The target is a coiled coil domain-containing protein from unclassified Deltaproteobacteria.

Target sequence: MSKPEVHIGKMETQLKQWGAKLDEFVTKAEGVGAEVKEDYCKQIEFLKAKHKVVQTKLDEFKVASGKEWETFKTGVEDTWNDLEVAFKKLTK

Starting minibinder sequence: SDAEELVEALFSAVFNALEPSLEAGDRVLTTLIDGLEREVKKNKDSPAITDVLNALLGAFKPMRKLVRQMIKAEANN

Predicted starting complex, target first:
Amino acid sequence: MSKPEVHIGKMETQLKQWGAKLDEFVTKAEGVGAEVKEDYCKQIEFLKAKHKVVQTKLDEFKVASGKEWETFKTGVEDTWNDLEVAFKKLTK
Amino acid sequence: SDAEELVEALFSAVFNALEPSLEAGDRVLTTLIDGLEREVKKNKDSPAITDVLNALLGAFKPMRKLVRQMIKAEANN
């Protein structure tokens, strides 16, 4: 479950895999009305676009400042630690 | 790079949590969103940092809304 294959630097591959998984959720959401399914499809496209925005912002930030980069990295690591605690409770 | 790896790890963590259940995904997304919002507040004087954090929140918040809609739909069936 570590990230070596995921982080090979192919964000486009991640977007495709993410889109395919979201499409599976839309398909499995058969109990929702047709209008809600249309909202799901539009939200999937919106999420794909937002993922690209994150990558663009990250690339710009990486060029801008090493010091701010370290602060950002520390904040993300703190959030990751919170996720590990939450994930541990889920698996019991 | 290190930051790309961390961001990709965050998305992978959400995706992996959604695989076993929508409720697991909701909990991971909630923890992640709460943590990122705290980091925005901590870094309010750095537009460069908050721009990236807000972009992450802009992806994860709609995703949690979608997950919660799906949980509600399952509960009504």

All structures and binding outcomes here are predictions from a modeled interface, not measurements.

The first design changes Ala9 to Ile and Leu10 to Val in the binder's first helix. Both original residues rest against target Trp80, and Leu10 also meets target Val76. The doubly mutated binder is predicted to grip the target less tightly. No reliable bound structure emerges, but both replacements branch at the beta carbon, next to the backbone, which may suit the helix poorly. The starting design is kept.

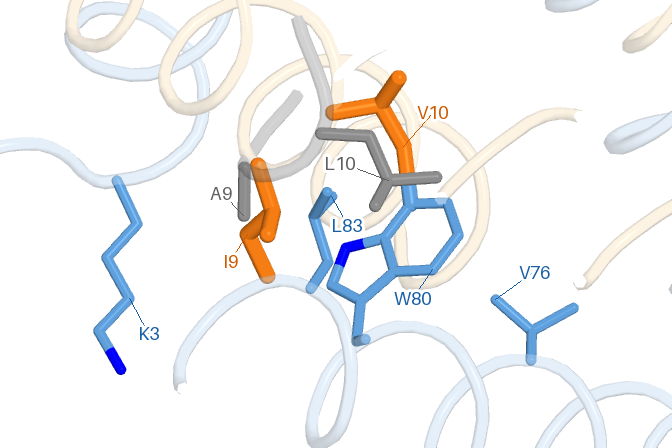
Ala9 to Ile and Leu10 to Val, with old side chains gray, new ones orange, and target Val76, Trp80 and Leu83 blue. Only one of the repeated predictions is pictured each time, with dashes for its possible hydrogen bonds; the description keeps to bonds found in a majority of the models.

The next design changes Ile49 to Tyr and Met70 to Val in the binder's third helix. Ile49 sits among target Phe61, Glu68, Thr71 and Phe72, while Met70 touches target Phe25 and Tyr40. With these mutations, predicted binding is much poorer, and both are dropped. The binder's placement is uncertain. Tyrosine may be too bulky or valine too short, but their effects cannot be separated.

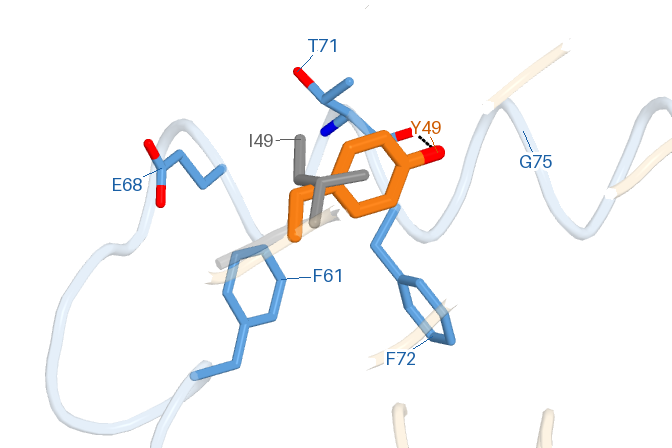
Ile49 to Tyr beside target Phe61, Glu68, Thr71 and Phe72.

Binder Leu10 to Ile is then paired with Gly58 to Pro. Leu10 contacts target Val76 and Trp80, whereas Gly58, in the third helix, only grazes target Phe46 and Lys50. The model reports greatly impaired binding, so neither is kept. There is no dependable structure to inspect. Proline lacks the backbone hydrogen that a helix uses for bonding and is a plausible cause, although isoleucine may contribute.

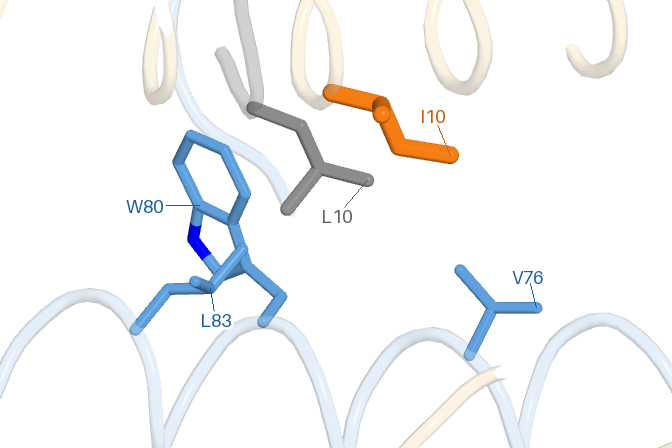
Leu10 to Ile near target Val76, Trp80 and Leu83.

Phe15 to Met replaces a ring on the binder's first helix that lies against target Trp18 and Lys21. The Met15 form is predicted to grip the target more tightly and becomes the best design so far. Methionine touches target Gln17 and Trp18, and its flexible chain may fit beside the tryptophan more easily than a rigid ring does.

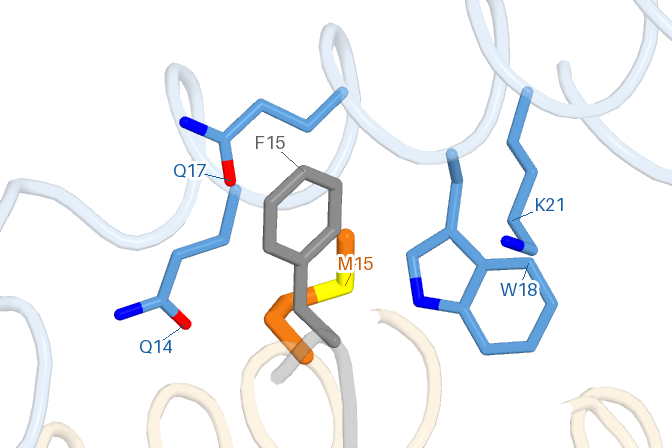
Phe15 to Met with target Gln17, Trp18 and Lys21.

On this background, Ala55 to Val enlarges a residue in the binder's third helix that contacts target Val54 and Lys57. If this mutation is made, binding is expected to be far poorer, so alanine stays. The model cannot place the binder with confidence. The helices may approach too closely here to admit a branched side chain.

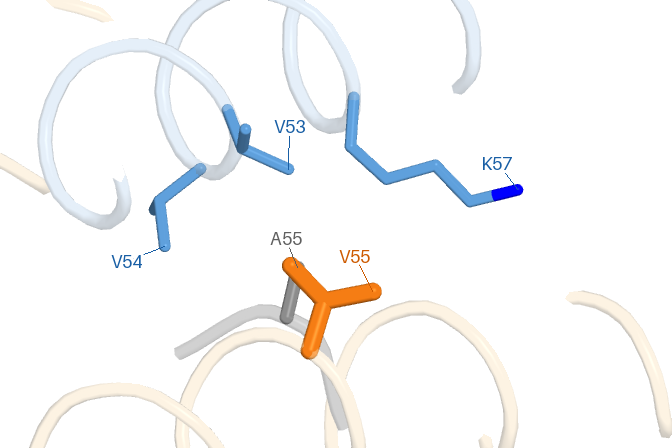
Ala55 to Val facing target Val53, Val54 and Lys57.

Leu56 to Asn alters the neighboring binder residue, which also leans on target Val54. The calculation indicates severely impaired binding, and leucine is retained. No trustworthy complex results, but the probable cost is that a polar amide seeks hydrogen bonds that a valine side chain cannot supply.

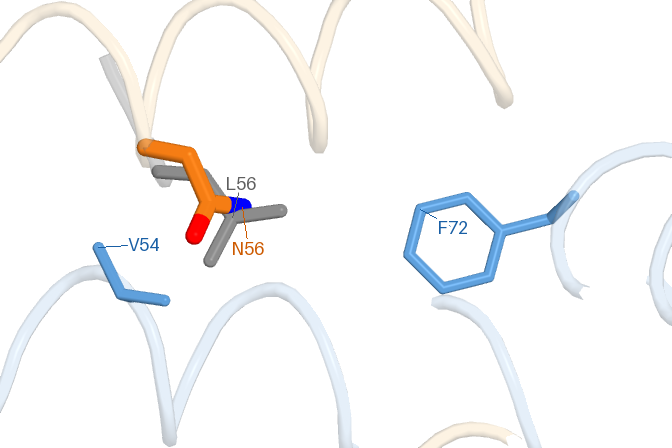
Leu56 to Asn near target Val54 and Phe72.

Leu32 to Asp, in the binder's second helix, comes with Gln69 to Thr in the third. Leu32 touches target Leu83, while Gln69 touches target Tyr40 and hydrogen bonds to target Gln43. This form is predicted to hold the target far less tightly and is discarded. Its bound arrangement is unresolved. A charge against leucine or a lost hydrogen bond could each be responsible.

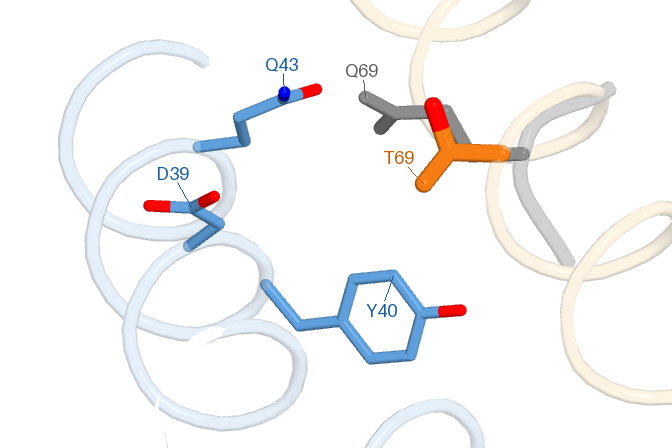
Gln69 to Thr beside target Asp39, Tyr40 and Gln43.

Met70 to Asn changes a single binder residue, which in the best design so far rests on target Phe25. With asparagine here, modeled binding is much poorer, and methionine remains. Although the geometry is uncertain, the result suggests that this position needs a long nonpolar side chain, which the earlier valine also could not provide.

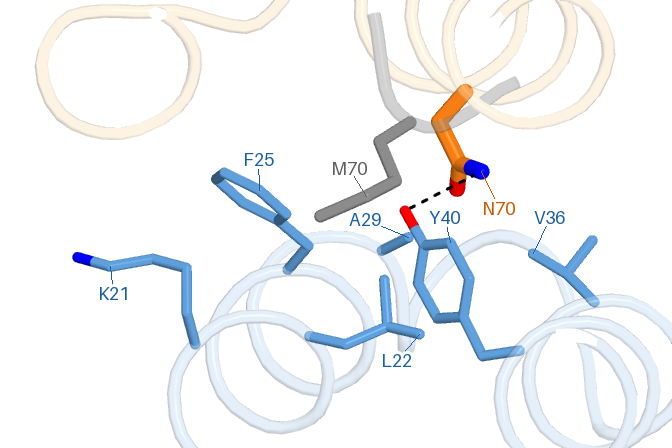
Met70 to Asn among target Phe25, Ala29 and Tyr40.

The following design combines Phe11 to Asp in the binder's first helix with Asn43 to Lys in the second. Phe11 contacts target Met11, and Asn43 only brushes target Thr71. The model returns greatly impaired binding, so both are set aside. It offers no convincing complex. Trading an interface ring for a charge seems the likelier cause, though neither mutation is tested alone.

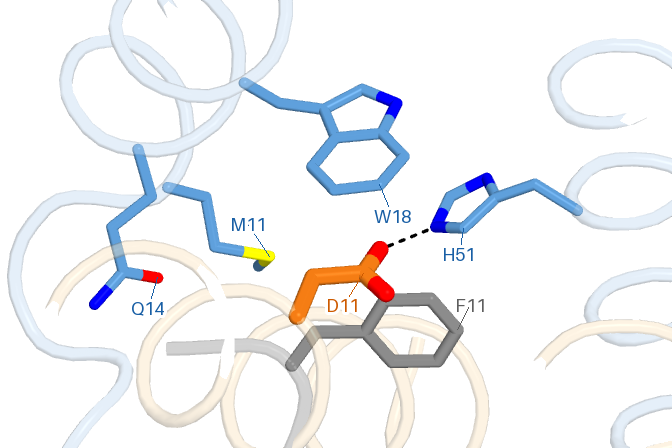
Phe11 to Asp with target Met11, Gln14, Trp18 and His51.

Ala59 to Val adds bulk where the binder's third helix meets target Lys50. The Val59 form is computed to grip the target more tightly and is carried forward. Valine keeps that contact, and binder Leu6 gains one with target Glu77. Unlike binder position 55, this site apparently has room for more nonpolar surface, perhaps along the lysine's hydrocarbon stem.

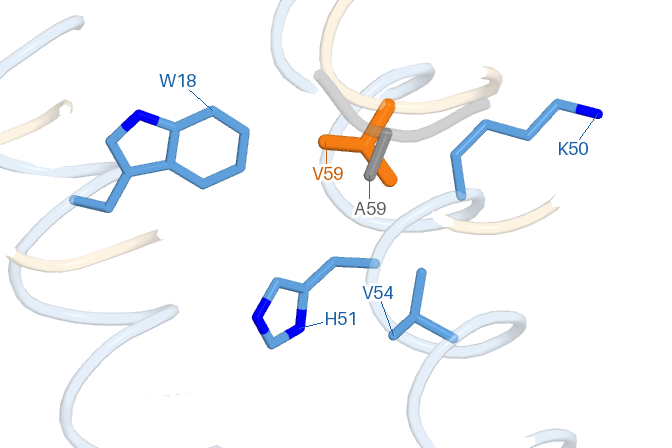
Ala59 to Val among target Trp18, Lys50, His51 and Val54.

Next come Ala9 to Lys and Ala48 to Leu, in the binder's first and third helices. The alanines touch target Trp80 and Phe61, respectively. If both mutations are made, binding is expected to be better, and both are adopted. Binder Lys9 still lies on target Trp80, while Leu48 reaches target Glu60, Phe61, Val63 and Ala64. Leucine's wider coverage may help, as may lysine's long chain against the tryptophan, but the credit belongs to the pair.

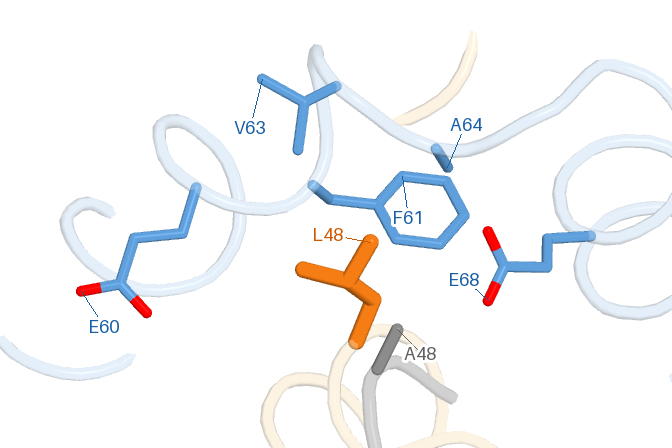
Ala48 to Leu beside target Glu60, Phe61, Val63 and Ala64.

Leu6 to Ile and Met15 to Tyr both fall in the binder's first helix. Leu6 contacts target Trp69, Lys73 and Val76, and Met15 contacts target Trp18. The prediction is impaired binding, so the best design so far stands. Ile6 loses target Trp69, and Tyr15 exchanges target Trp18 for Lys21. Either lost tryptophan contact could matter, and the result agrees with the earlier preference for methionine over a ring at position 15.

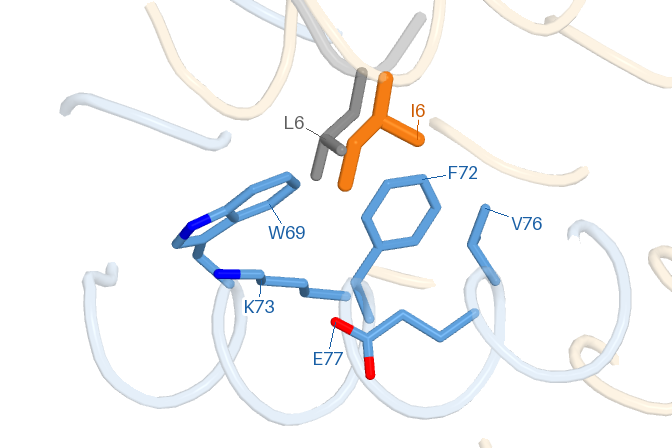
Leu6 to Ile near target Trp69, Lys73 and Val76.

Glu19 to Lys reverses a charge in the binder's first helix. Glu19 forms a salt bridge with target Lys21 in the starting design but has no consistent partner in the best design so far. The Lys19 form is predicted to grip much less tightly and is rejected. Lysine also finds no steady partner, so local contacts do not explain the result. Repulsion from target Lys21 is possible, and distant contacts disappear, including that of binder Leu10 with target Val76.

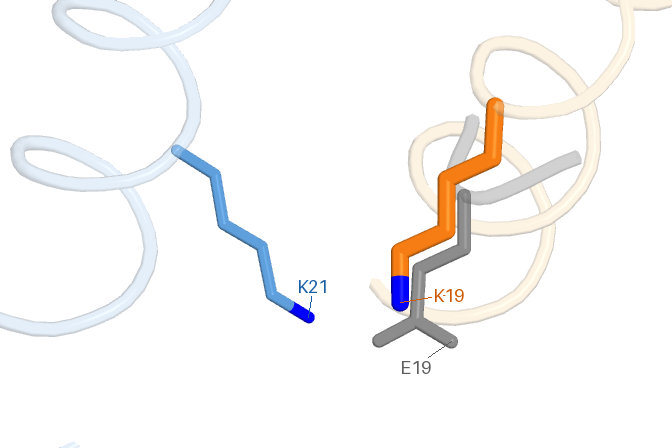
Glu19 to Lys with target Lys21.

Leu10 to Met is combined with Glu39 to Gln in the binder. Leu10 touches target Val76, while Glu39, on the second helix, touches target Gly75 and lies near the negative charge of target Asp78. With these mutations, predicted binding is better, and both are kept. Met10 reaches target Thr79 as well as Val76, and Gln39 preserves the glycine contact without the like charge. Longer reach and relief of repulsion are both plausible reasons.

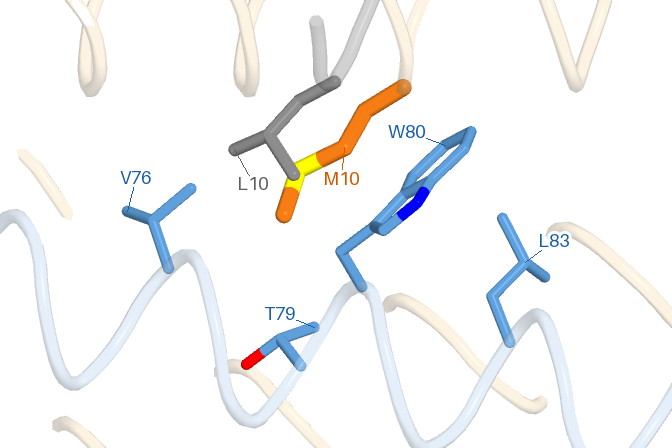
Leu10 to Met among target Val76, Thr79, Trp80 and Leu83.

Ala3 to Asp and Val59 to Asp place acids in the binder's first and third helices. Ala3 nestles against target Trp69, Phe72 and Lys73, and Val59 against target Trp18 and Lys50. The model gives strongly impaired binding, and neither is retained. Asp3 forms a salt bridge with target Lys73 but loses Phe72, while Asp59 hydrogen bonds to target His51. These new bonds probably cannot repay the cost of stripping water from charges beside aromatic rings.

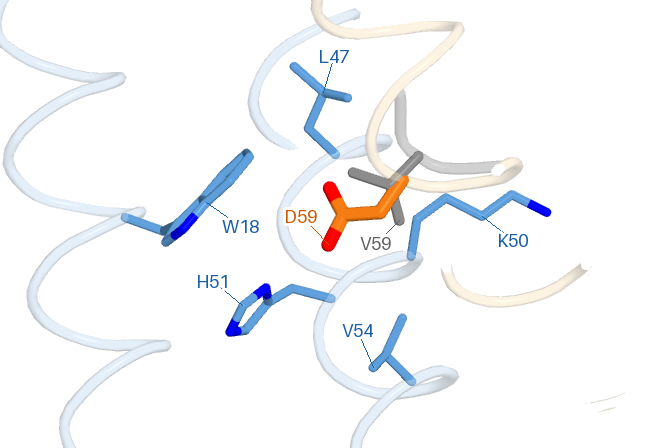
Val59 to Asp near target Trp18, Lys50 and His51.

Leu22 to Lys changes a residue in the binder's second helix that rests on target Phe25. The Lys22 form is predicted to hold the target more tightly and becomes the best design so far. Lysine keeps the contact, perhaps laying its stem on the ring while its charge stays in water. Elsewhere, binder Val7 gains target Val76, and binder Glu8 hydrogen bonds to target His51 and Gln55, so the benefit may be indirect.

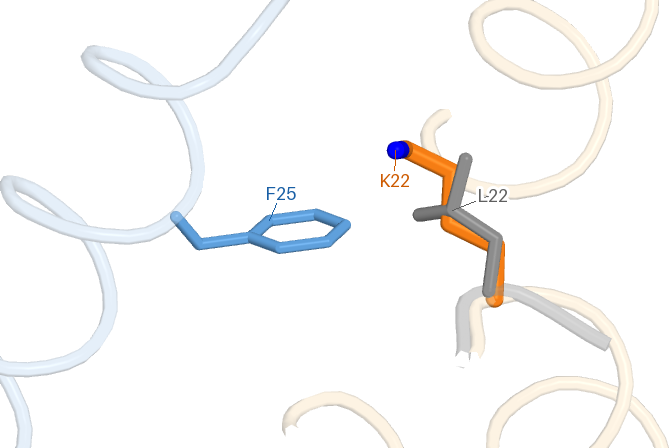
Leu22 to Lys beside target Phe25.

Leu18 to Val, in the binder's first helix, accompanies Gln39 to Glu. Leu18 touches target Phe25, and Gln39 touches target Gly75. If these mutations are made, binding is expected to be much poorer, so both are dropped. Each contact survives, but Glu39 again sits close to target Asp78. Renewed repulsion would fit the earlier result at this position, although the shorter valine may also cover the ring less well.

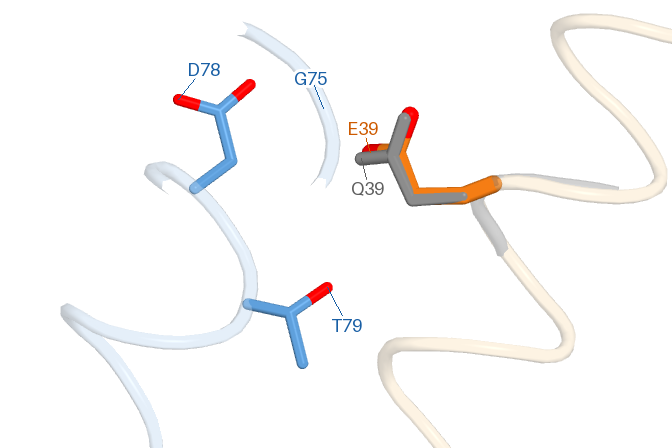
Gln39 to Glu with target Gly75, Asp78 and Thr79.

Met10 to Val shortens a binder side chain that spans target Val76, Thr79 and Trp80. The computed outcome is greatly impaired binding, and methionine stays. Of those target residues, valine touches only Trp80. This mutation isolates position 10 and suggests that it needs length without beta branching, consistent with the earlier designs carrying valine or isoleucine there.

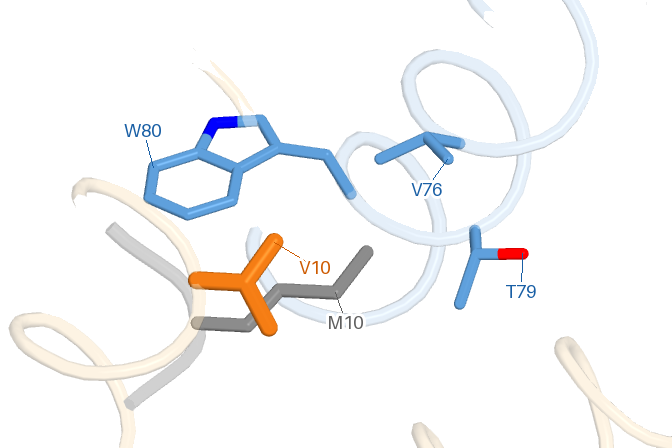
Met10 to Val facing target Val76, Thr79 and Trp80.

The best design overall carries Ala9 to Lys, Leu10 to Met, Phe15 to Met, Leu22 to Lys, Glu39 to Gln, Ala48 to Leu and Ala59 to Val. It is predicted to bind far better than the starting design, and its interface is modeled with confidence.

Final sequence: SDAEELVEKMFSAVMNALEPSKEAGDRVLTTLIDGLERQVKKNKDSPLITDVLNALLGVFKPMRKLVRQMIKAEANN

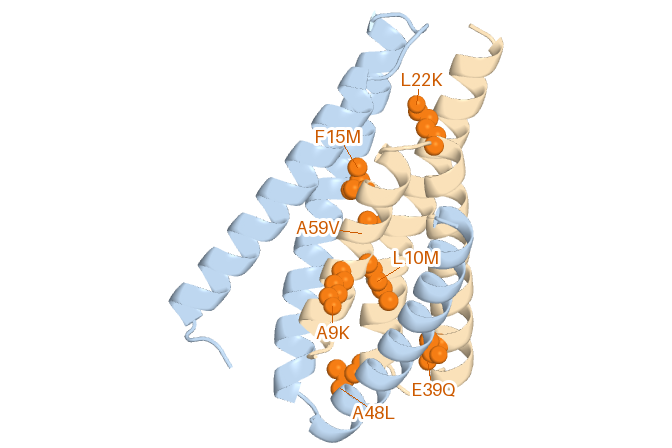
The final complex, with the target pale blue, the binder pale orange and the mutated side chains as orange spheres.

Against this target, the predictions favor a broad nonpolar surface with side chains sized to each site. Long, flexible methionines suit binder position 10, against target Val76, Thr79 and Trp80, position 15, against target Trp18, and position 70, against target Phe25. The binder's third helix does best with a small alanine at 55, a nonpolar leucine at 56 and valine at 59. Binder Leu48 and Ile49 cover target Phe61, binder Phe11 meets target Trp18, and binder Leu32 meets target Leu83, although these positions are tested only in paired mutations.

Among polar residues, the predictions favor lysine at binder position 22, glutamate over lysine at 19 and, on paired evidence, lysine at 9 and a neutral glutamine at 39 near target Asp78. They disfavor aspartate or asparagine in the nonpolar contacts, beta branching at binder positions 10 and 55, an aromatic ring at 15, and probably proline at 58.